The target was a DUF402 domain-containing protein from Gemmatimonadota.

Target sequence: MPQVEVRYRRPPDRLDVFVQDLVVDRSDIKVTLHDPSTVGTTVKVGDRVIFEPDAPIVWFVFPGGWYDVGRFHLEDGTFTGYYVNLIAPPLLEARTWTMVDLCLDLWIDRDGRFRVLDQDEFDEAVDRHWIDPATARRARRELDRLVSELRAGKFPPDWMVEFDLERARGLRARDDLASGSDW

Starting nanobody, numbered sequentially along the chain: QVQLVESGGGLVQAGDSLRLSCAASGRTFGTDALAWFRQAPGKEREFVAAIDRKGRNMYYADSVRGRFTISKDNAKNTVNLRMNSLKSEDTAIYYCAAAKLTPPRPFRYDPEPQYWGQGTQVTVSS

All structures and binding effects described here are computed estimates and would require experimental confirmation.

## Variant 1: P104T

After P104T, the binder was predicted to hold the target more tightly than the starting design did. Neither proline nor threonine made a persistent target contact at this CDR3 position, and the neighbouring R105 lost its salt bridge to target D105. The contacts therefore did not explain the gain, although removing a proline may have let the loop settle more favorably. P104T became the running best.

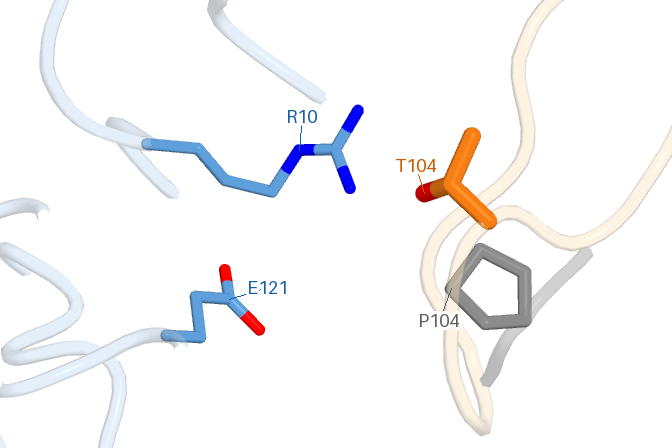
P104T with target R10 and E121, showing the old side chain in gray, the new one in orange and target residues in blue. In every panel, a dashed line is a polar contact in that particular model; a bond that most other predictions lack is treated as absent in the text.

## Variant 2: D52N

The D52N variant was predicted to bind about as tightly as the running best. In CDR2, asparagine kept the aspartate's hydrogen bond to target T38 and added one to that residue's backbone. Binder N57 also bonded to the T38 backbone, and R105 regained its salt bridge to target D105. These additions brought no clear benefit, and D52 was retained.

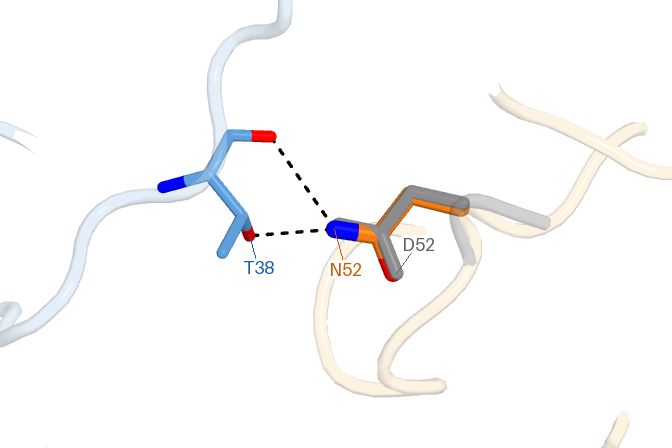
D52N beside target T38.

## Variant 3: D32R

The binder with D32R was expected to bind about as avidly as the running best. Neither side chain at this CDR1 position engaged the target consistently, which probably explained why a charge reversal mattered so little. The mutation was not kept.

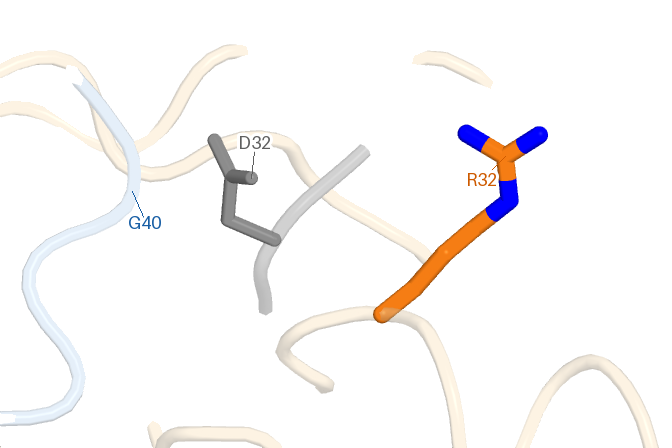
D32R with target G40.

## Variant 4: P106I

With P106I, modelled binding rose. Proline at this CDR3 position had rested against target V43 and Y83, whereas isoleucine reached F72 as well. Binder F107 also gained contact with target V39, and N57 formed a hydrogen bond to the target's T38 backbone. The larger aliphatic side chain plausibly filled this hydrophobic patch better. P104T/P106I became the running best.

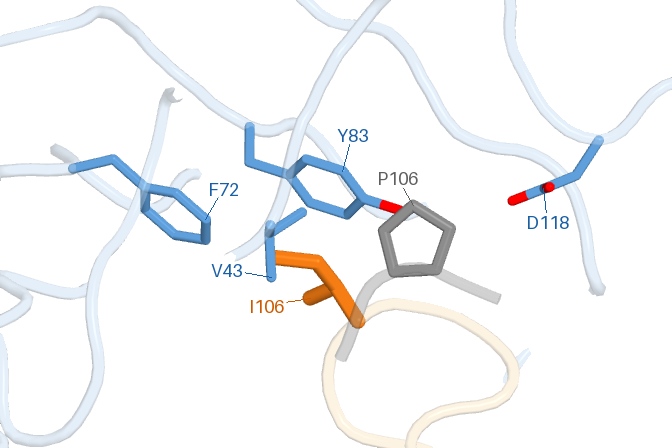
P106I with target V43, F72, Y83 and D118.

## Variant 5: R108K

After R108K, the binder's predicted hold on the target was about the same. In the model of the running best, this CDR3 arginine only grazed target R10. Lysine lay against R10, close to its like charge, and formed salt bridges with target D101 and E121. Attraction and repulsion may have offset each other, or either cation may simply have sufficed. R108 was retained.

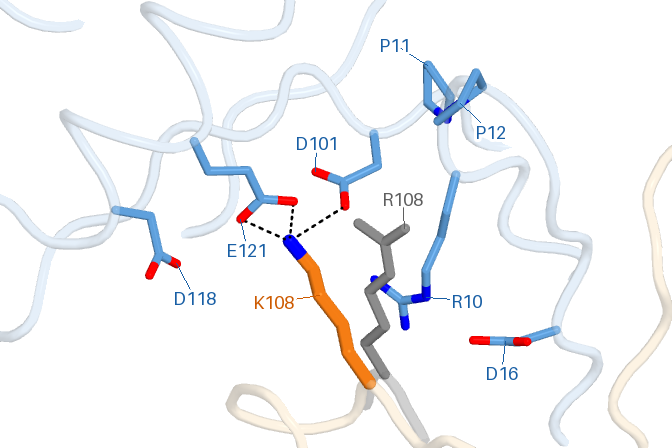
R108K with target R10, D16, D101, D118 and E121.

## Variant 6: F107M

The complex with the F107M variant was computed to be tighter than that of the running best. Phenylalanine in CDR3 had contacted target V39, I57 and F72. Methionine gave up V39, kept the other two and added target F18, W59 and Y83, while the backbone hydrogen bond to target R10 persisted. Binder I106 shifted from target V43 to I50. A flexible side chain may have fitted this aromatic pocket more easily than a rigid ring. P104T/P106I/F107M became the running best.

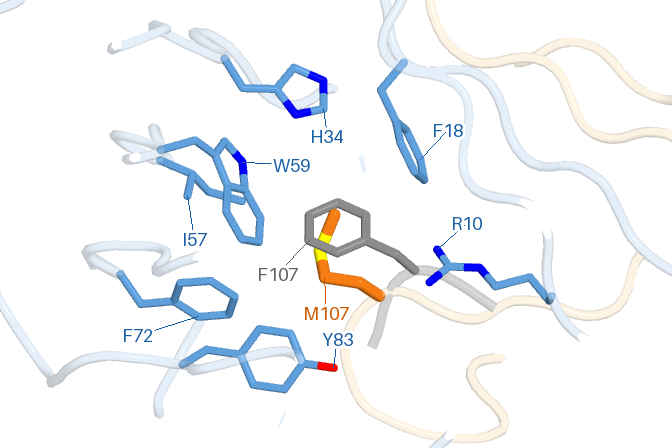
F107M with target R10, F18, I57, W59, F72 and Y83.

## Variant 7: P103D

The binder with P103D was expected to bind far less avidly than the running best. The CDR3 proline had sat against target T41, which aspartate scarcely reached. Binder I106 moved from target I50 back to V43, and M107 lost target F72. A carboxylate near this largely nonpolar surface may have unsettled the loop. The mutation was discarded.

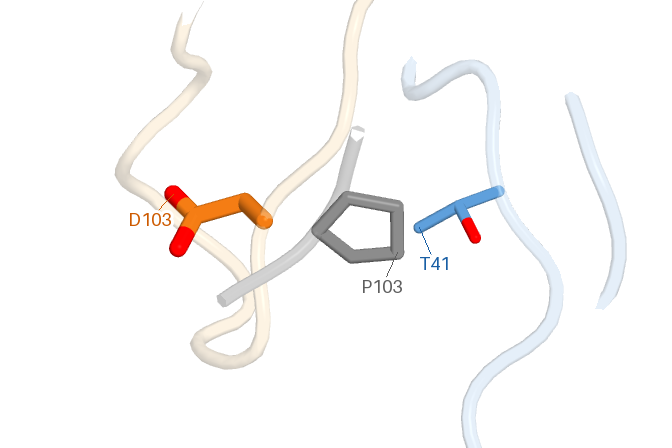
P103D beside target T41.

## Variant 8: Q114E

With Q114E, modelled binding held roughly steady. This residue near the end of CDR3 had no lasting target contact as glutamine or glutamate, so the added charge apparently had little to act on. Q114 was retained.

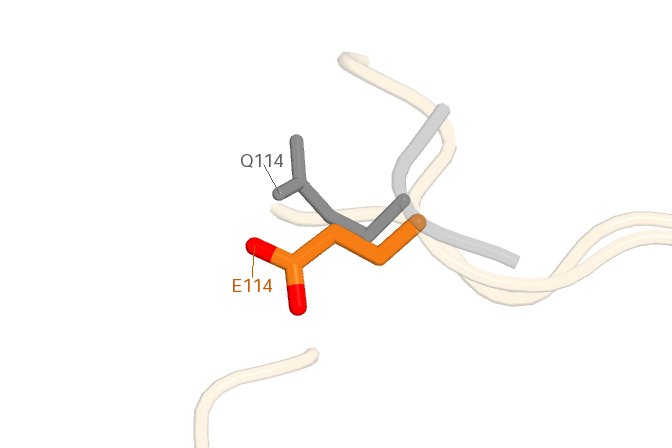
Q114E, with no target residue near enough to be drawn.

## Variant 9: N57K

After N57K, the binder was predicted to hold the target far more loosely than the running best did. The CDR2 asparagine had lain against target F18 and hydrogen-bonded to target H34, T38 and the S37 backbone. No reliable binding arrangement emerged for the variant. Lysine, which is longer, charged and unable to accept hydrogen bonds through its side chain, probably could not reproduce this compact network. N57 was retained.

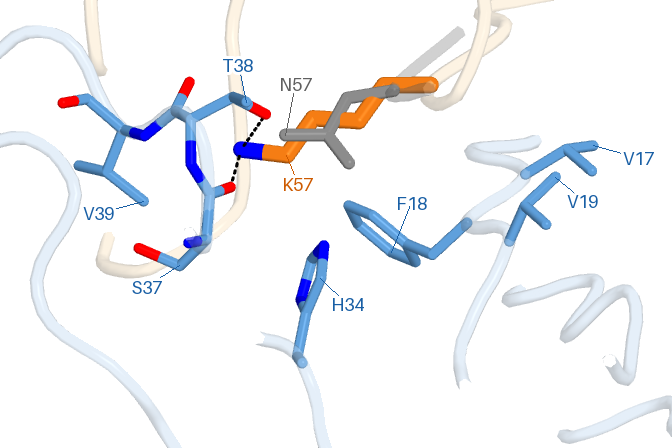
N57K with target F18, H34, S37 and T38.

## Variant 10: R108P

The complex with the R108P variant was computed to be much weaker, and its geometry was uncertain. In the current running best, this CDR3 arginine lay against target R10 and formed salt bridges with target D101 and D105. Proline removed the charge and may also have distorted the backbone beside binder M107. It was not carried forward.

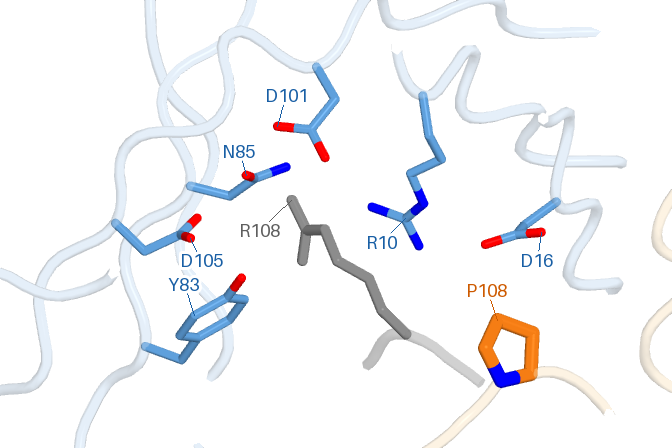
R108P laid onto the earlier design's pose, with target R10, D101 and D105.

## Variant 11: M107N

The binder with M107N was expected to bind about as avidly as the running best. Asparagine preserved the backbone hydrogen bond to target R10 and the contacts with target F18 and W59, but lost target I57, F72 and Y83. This tolerance suggested that extensive hydrophobic contact was not essential here and was not the whole reason methionine had helped. M107 was retained.

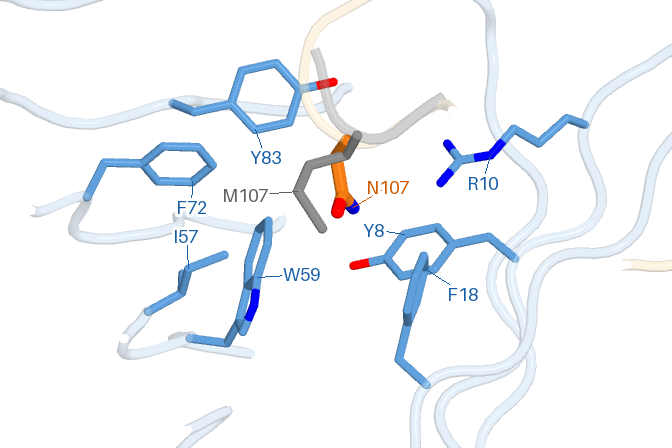
M107N with target R10, F18, I57, W59, F72 and Y83.

## Variant 12: M107I

With M107I, modelled binding dropped sharply. Isoleucine maintained none of methionine's contacts, including the backbone bond to target R10, and binder D110 lost its salt bridge to target R14. Unlike phenylalanine, methionine and asparagine, isoleucine branches at the β-carbon, and bulk so near the backbone may have prevented the loop from seating. The mutation was discarded.

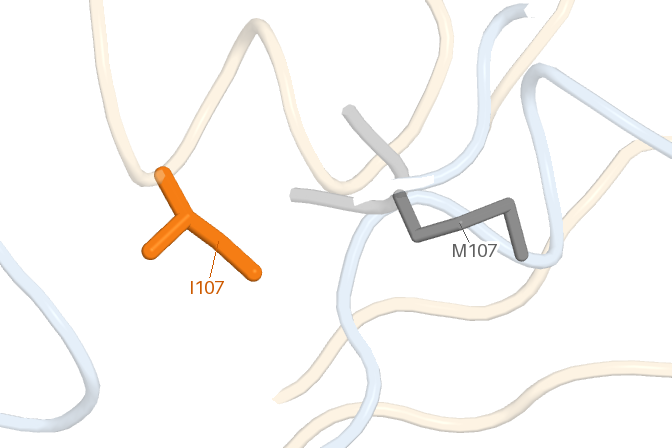
M107I with the old binder laid onto the new pose, where no target residue is near enough to be drawn.

## Variant 13: P103V

After P103V, the binder was predicted to hold the target about as tightly as the running best did. Valine contacted target V43 in place of T41. Binder K54 moved from target T38 to P36, and Y109 picked up target F18. Taken with P103D, this suggested that the position needed a small nonpolar residue, though not necessarily proline. The running best was unchanged.

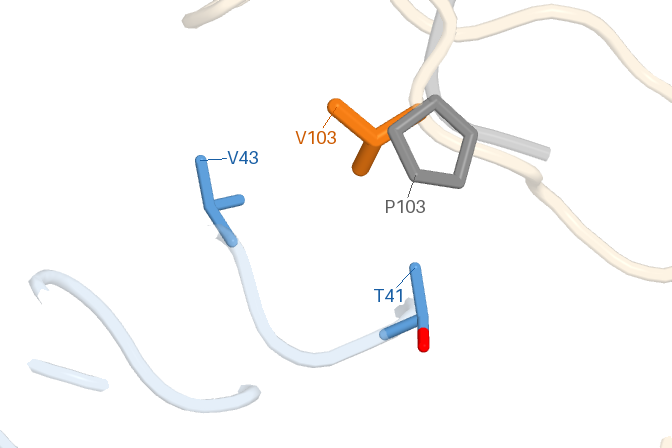
P103V with target T41 and V43.

## Variant 14: R56P

The R56P variant was computed to bind less tightly than the running best. The CDR2 arginine had formed a backbone-to-backbone hydrogen bond with target V19. Proline, which has no amide hydrogen, touched target V19 and T38 but lacked that bond. Binder K54, Y59 and I106 also lost their contacts with target T38, F18 and I50, respectively. Disrupted pairing with the target strand was a likely cause, and R56 was retained.

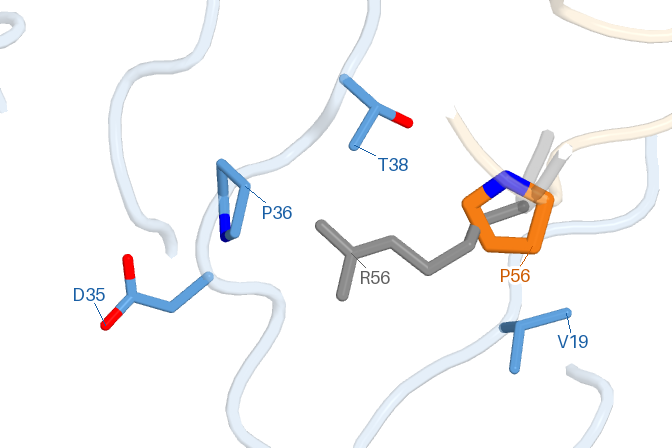
R56P with target V19, D35, P36 and T38.

## Variant 15: N57F

The binder with N57F was expected to bind far less avidly, and it could not be placed on the target with confidence. A phenyl ring could supply none of asparagine's side-chain hydrogen bonds to target H34, S37 and T38, and was probably too bulky for the site. As with lysine, the mutation was discarded.

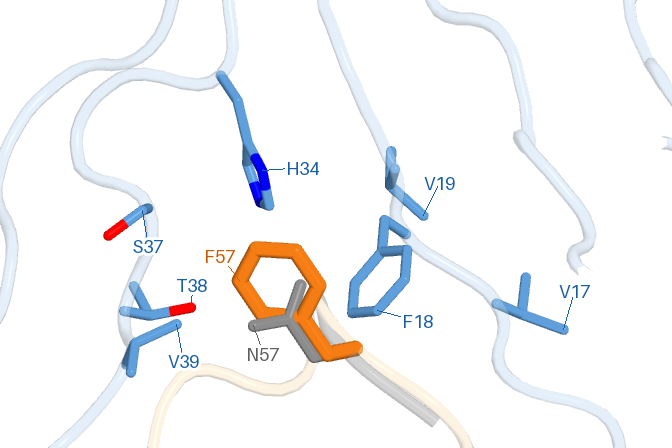
N57F laid onto the earlier design's pose, with target F18, H34, S37 and T38.

## Variant 16: Y59V

With Y59V, modelled binding fell steeply. The CDR2 tyrosine had covered target D16 and F18, whereas valine touched only target R14. In CDR3, I106 gained target V43 and lost I50, and M107 gained target V39. Valine was presumably too short to replace the ring across the face of the target strand. Y59 was retained.

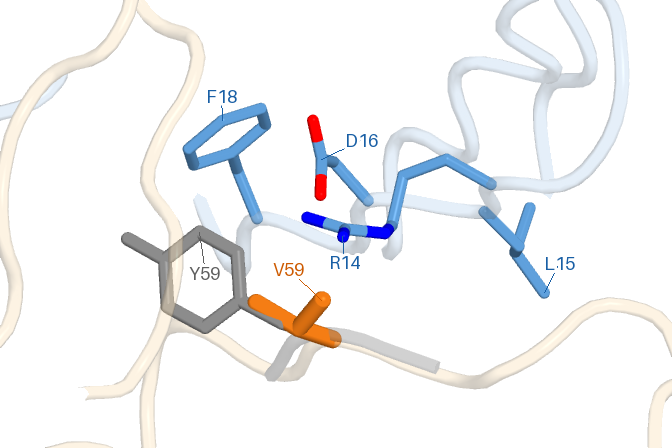
Y59V with target R14, L15, D16 and F18.

## Variant 17: R108Y

After R108Y, the binder was predicted to hold the target much more loosely than the running best did. Tyrosine still lay against target R10 but could not form the salt bridges to target D101 and D105. Binder R105 came close to the like-charged target R10, M107 lost target W59, and I106 gained target V43. Together with the lysine and proline variants, this pointed to a need for positive charge at position 108. The mutation was not kept.

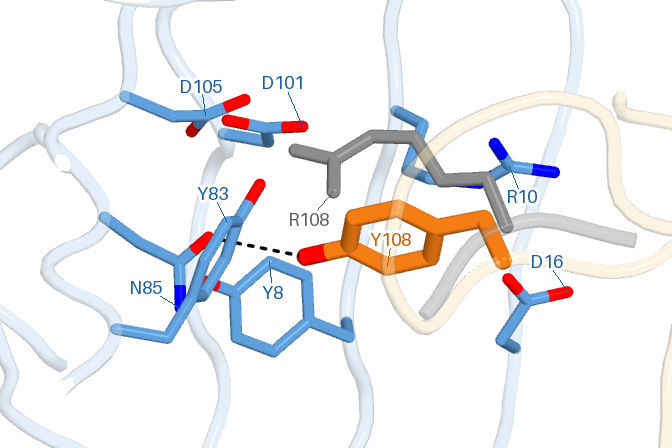
R108Y with target R10, D16, Y83, D101 and D105.

## Final design and target preferences

The best design overall was P104T/P106I/F107M. It was predicted to bind far more strongly than the starting nanobody, with a confidently modelled interface.

Final sequence: QVQLVESGGGLVQAGDSLRLSCAASGRTFGTDALAWFRQAPGKEREFVAAIDRKGRNMYYADSVRGRFTISKDNAKNTVNLRMNSLKSEDTAIYYCAAAKLTPTRIMRYDPEPQYWGQGTQVTVSS

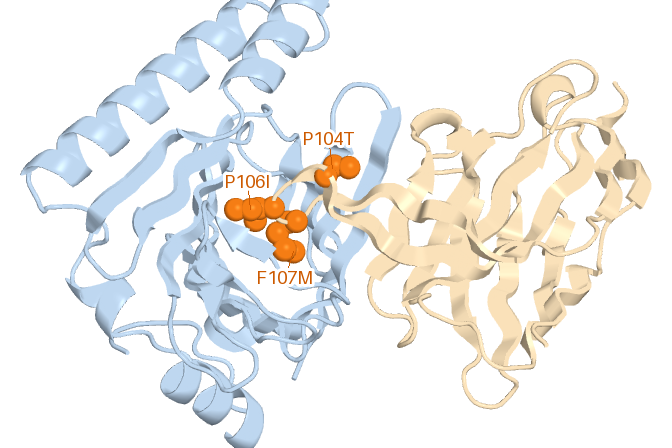
The final complex, with the target in pale blue, the binder in pale orange and the side chains that differ from the start as orange spheres.

The predictions favored an interface built on two regions. In the first, binder R56, M58, Y60 and D62 paired through their backbones with target V19, V17, L15 and D13. This region favored the small polar N57, which bonded to target H34, S37 and T38, and the aromatic Y59, which covered target D16 and F18. Aspartate and asparagine served about equally at binder position 52.

In the second, CDR3 met a hydrophobic patch bordered by acidic residues. The models favored isoleucine over proline at 106, against target I50, F72 and Y83. At 107 they favored methionine or asparagine, both free of β-branching, with the backbone bonded to target R10. Position 108 suited arginine or lysine, position 103 a small nonpolar residue, and position 104 threonine over proline despite the lack of direct contact. Binder R105 and D110, which were not varied, formed salt bridges with target D118/E121 and R14, respectively.

Charge changes at the non-contacting binder positions 32 and 114 made little predicted difference. The models disfavored proline at 56, long or bulky residues at 57, shortening of Y59 to valine, aspartate at 103, isoleucine at 107 and loss of the positive charge at 108.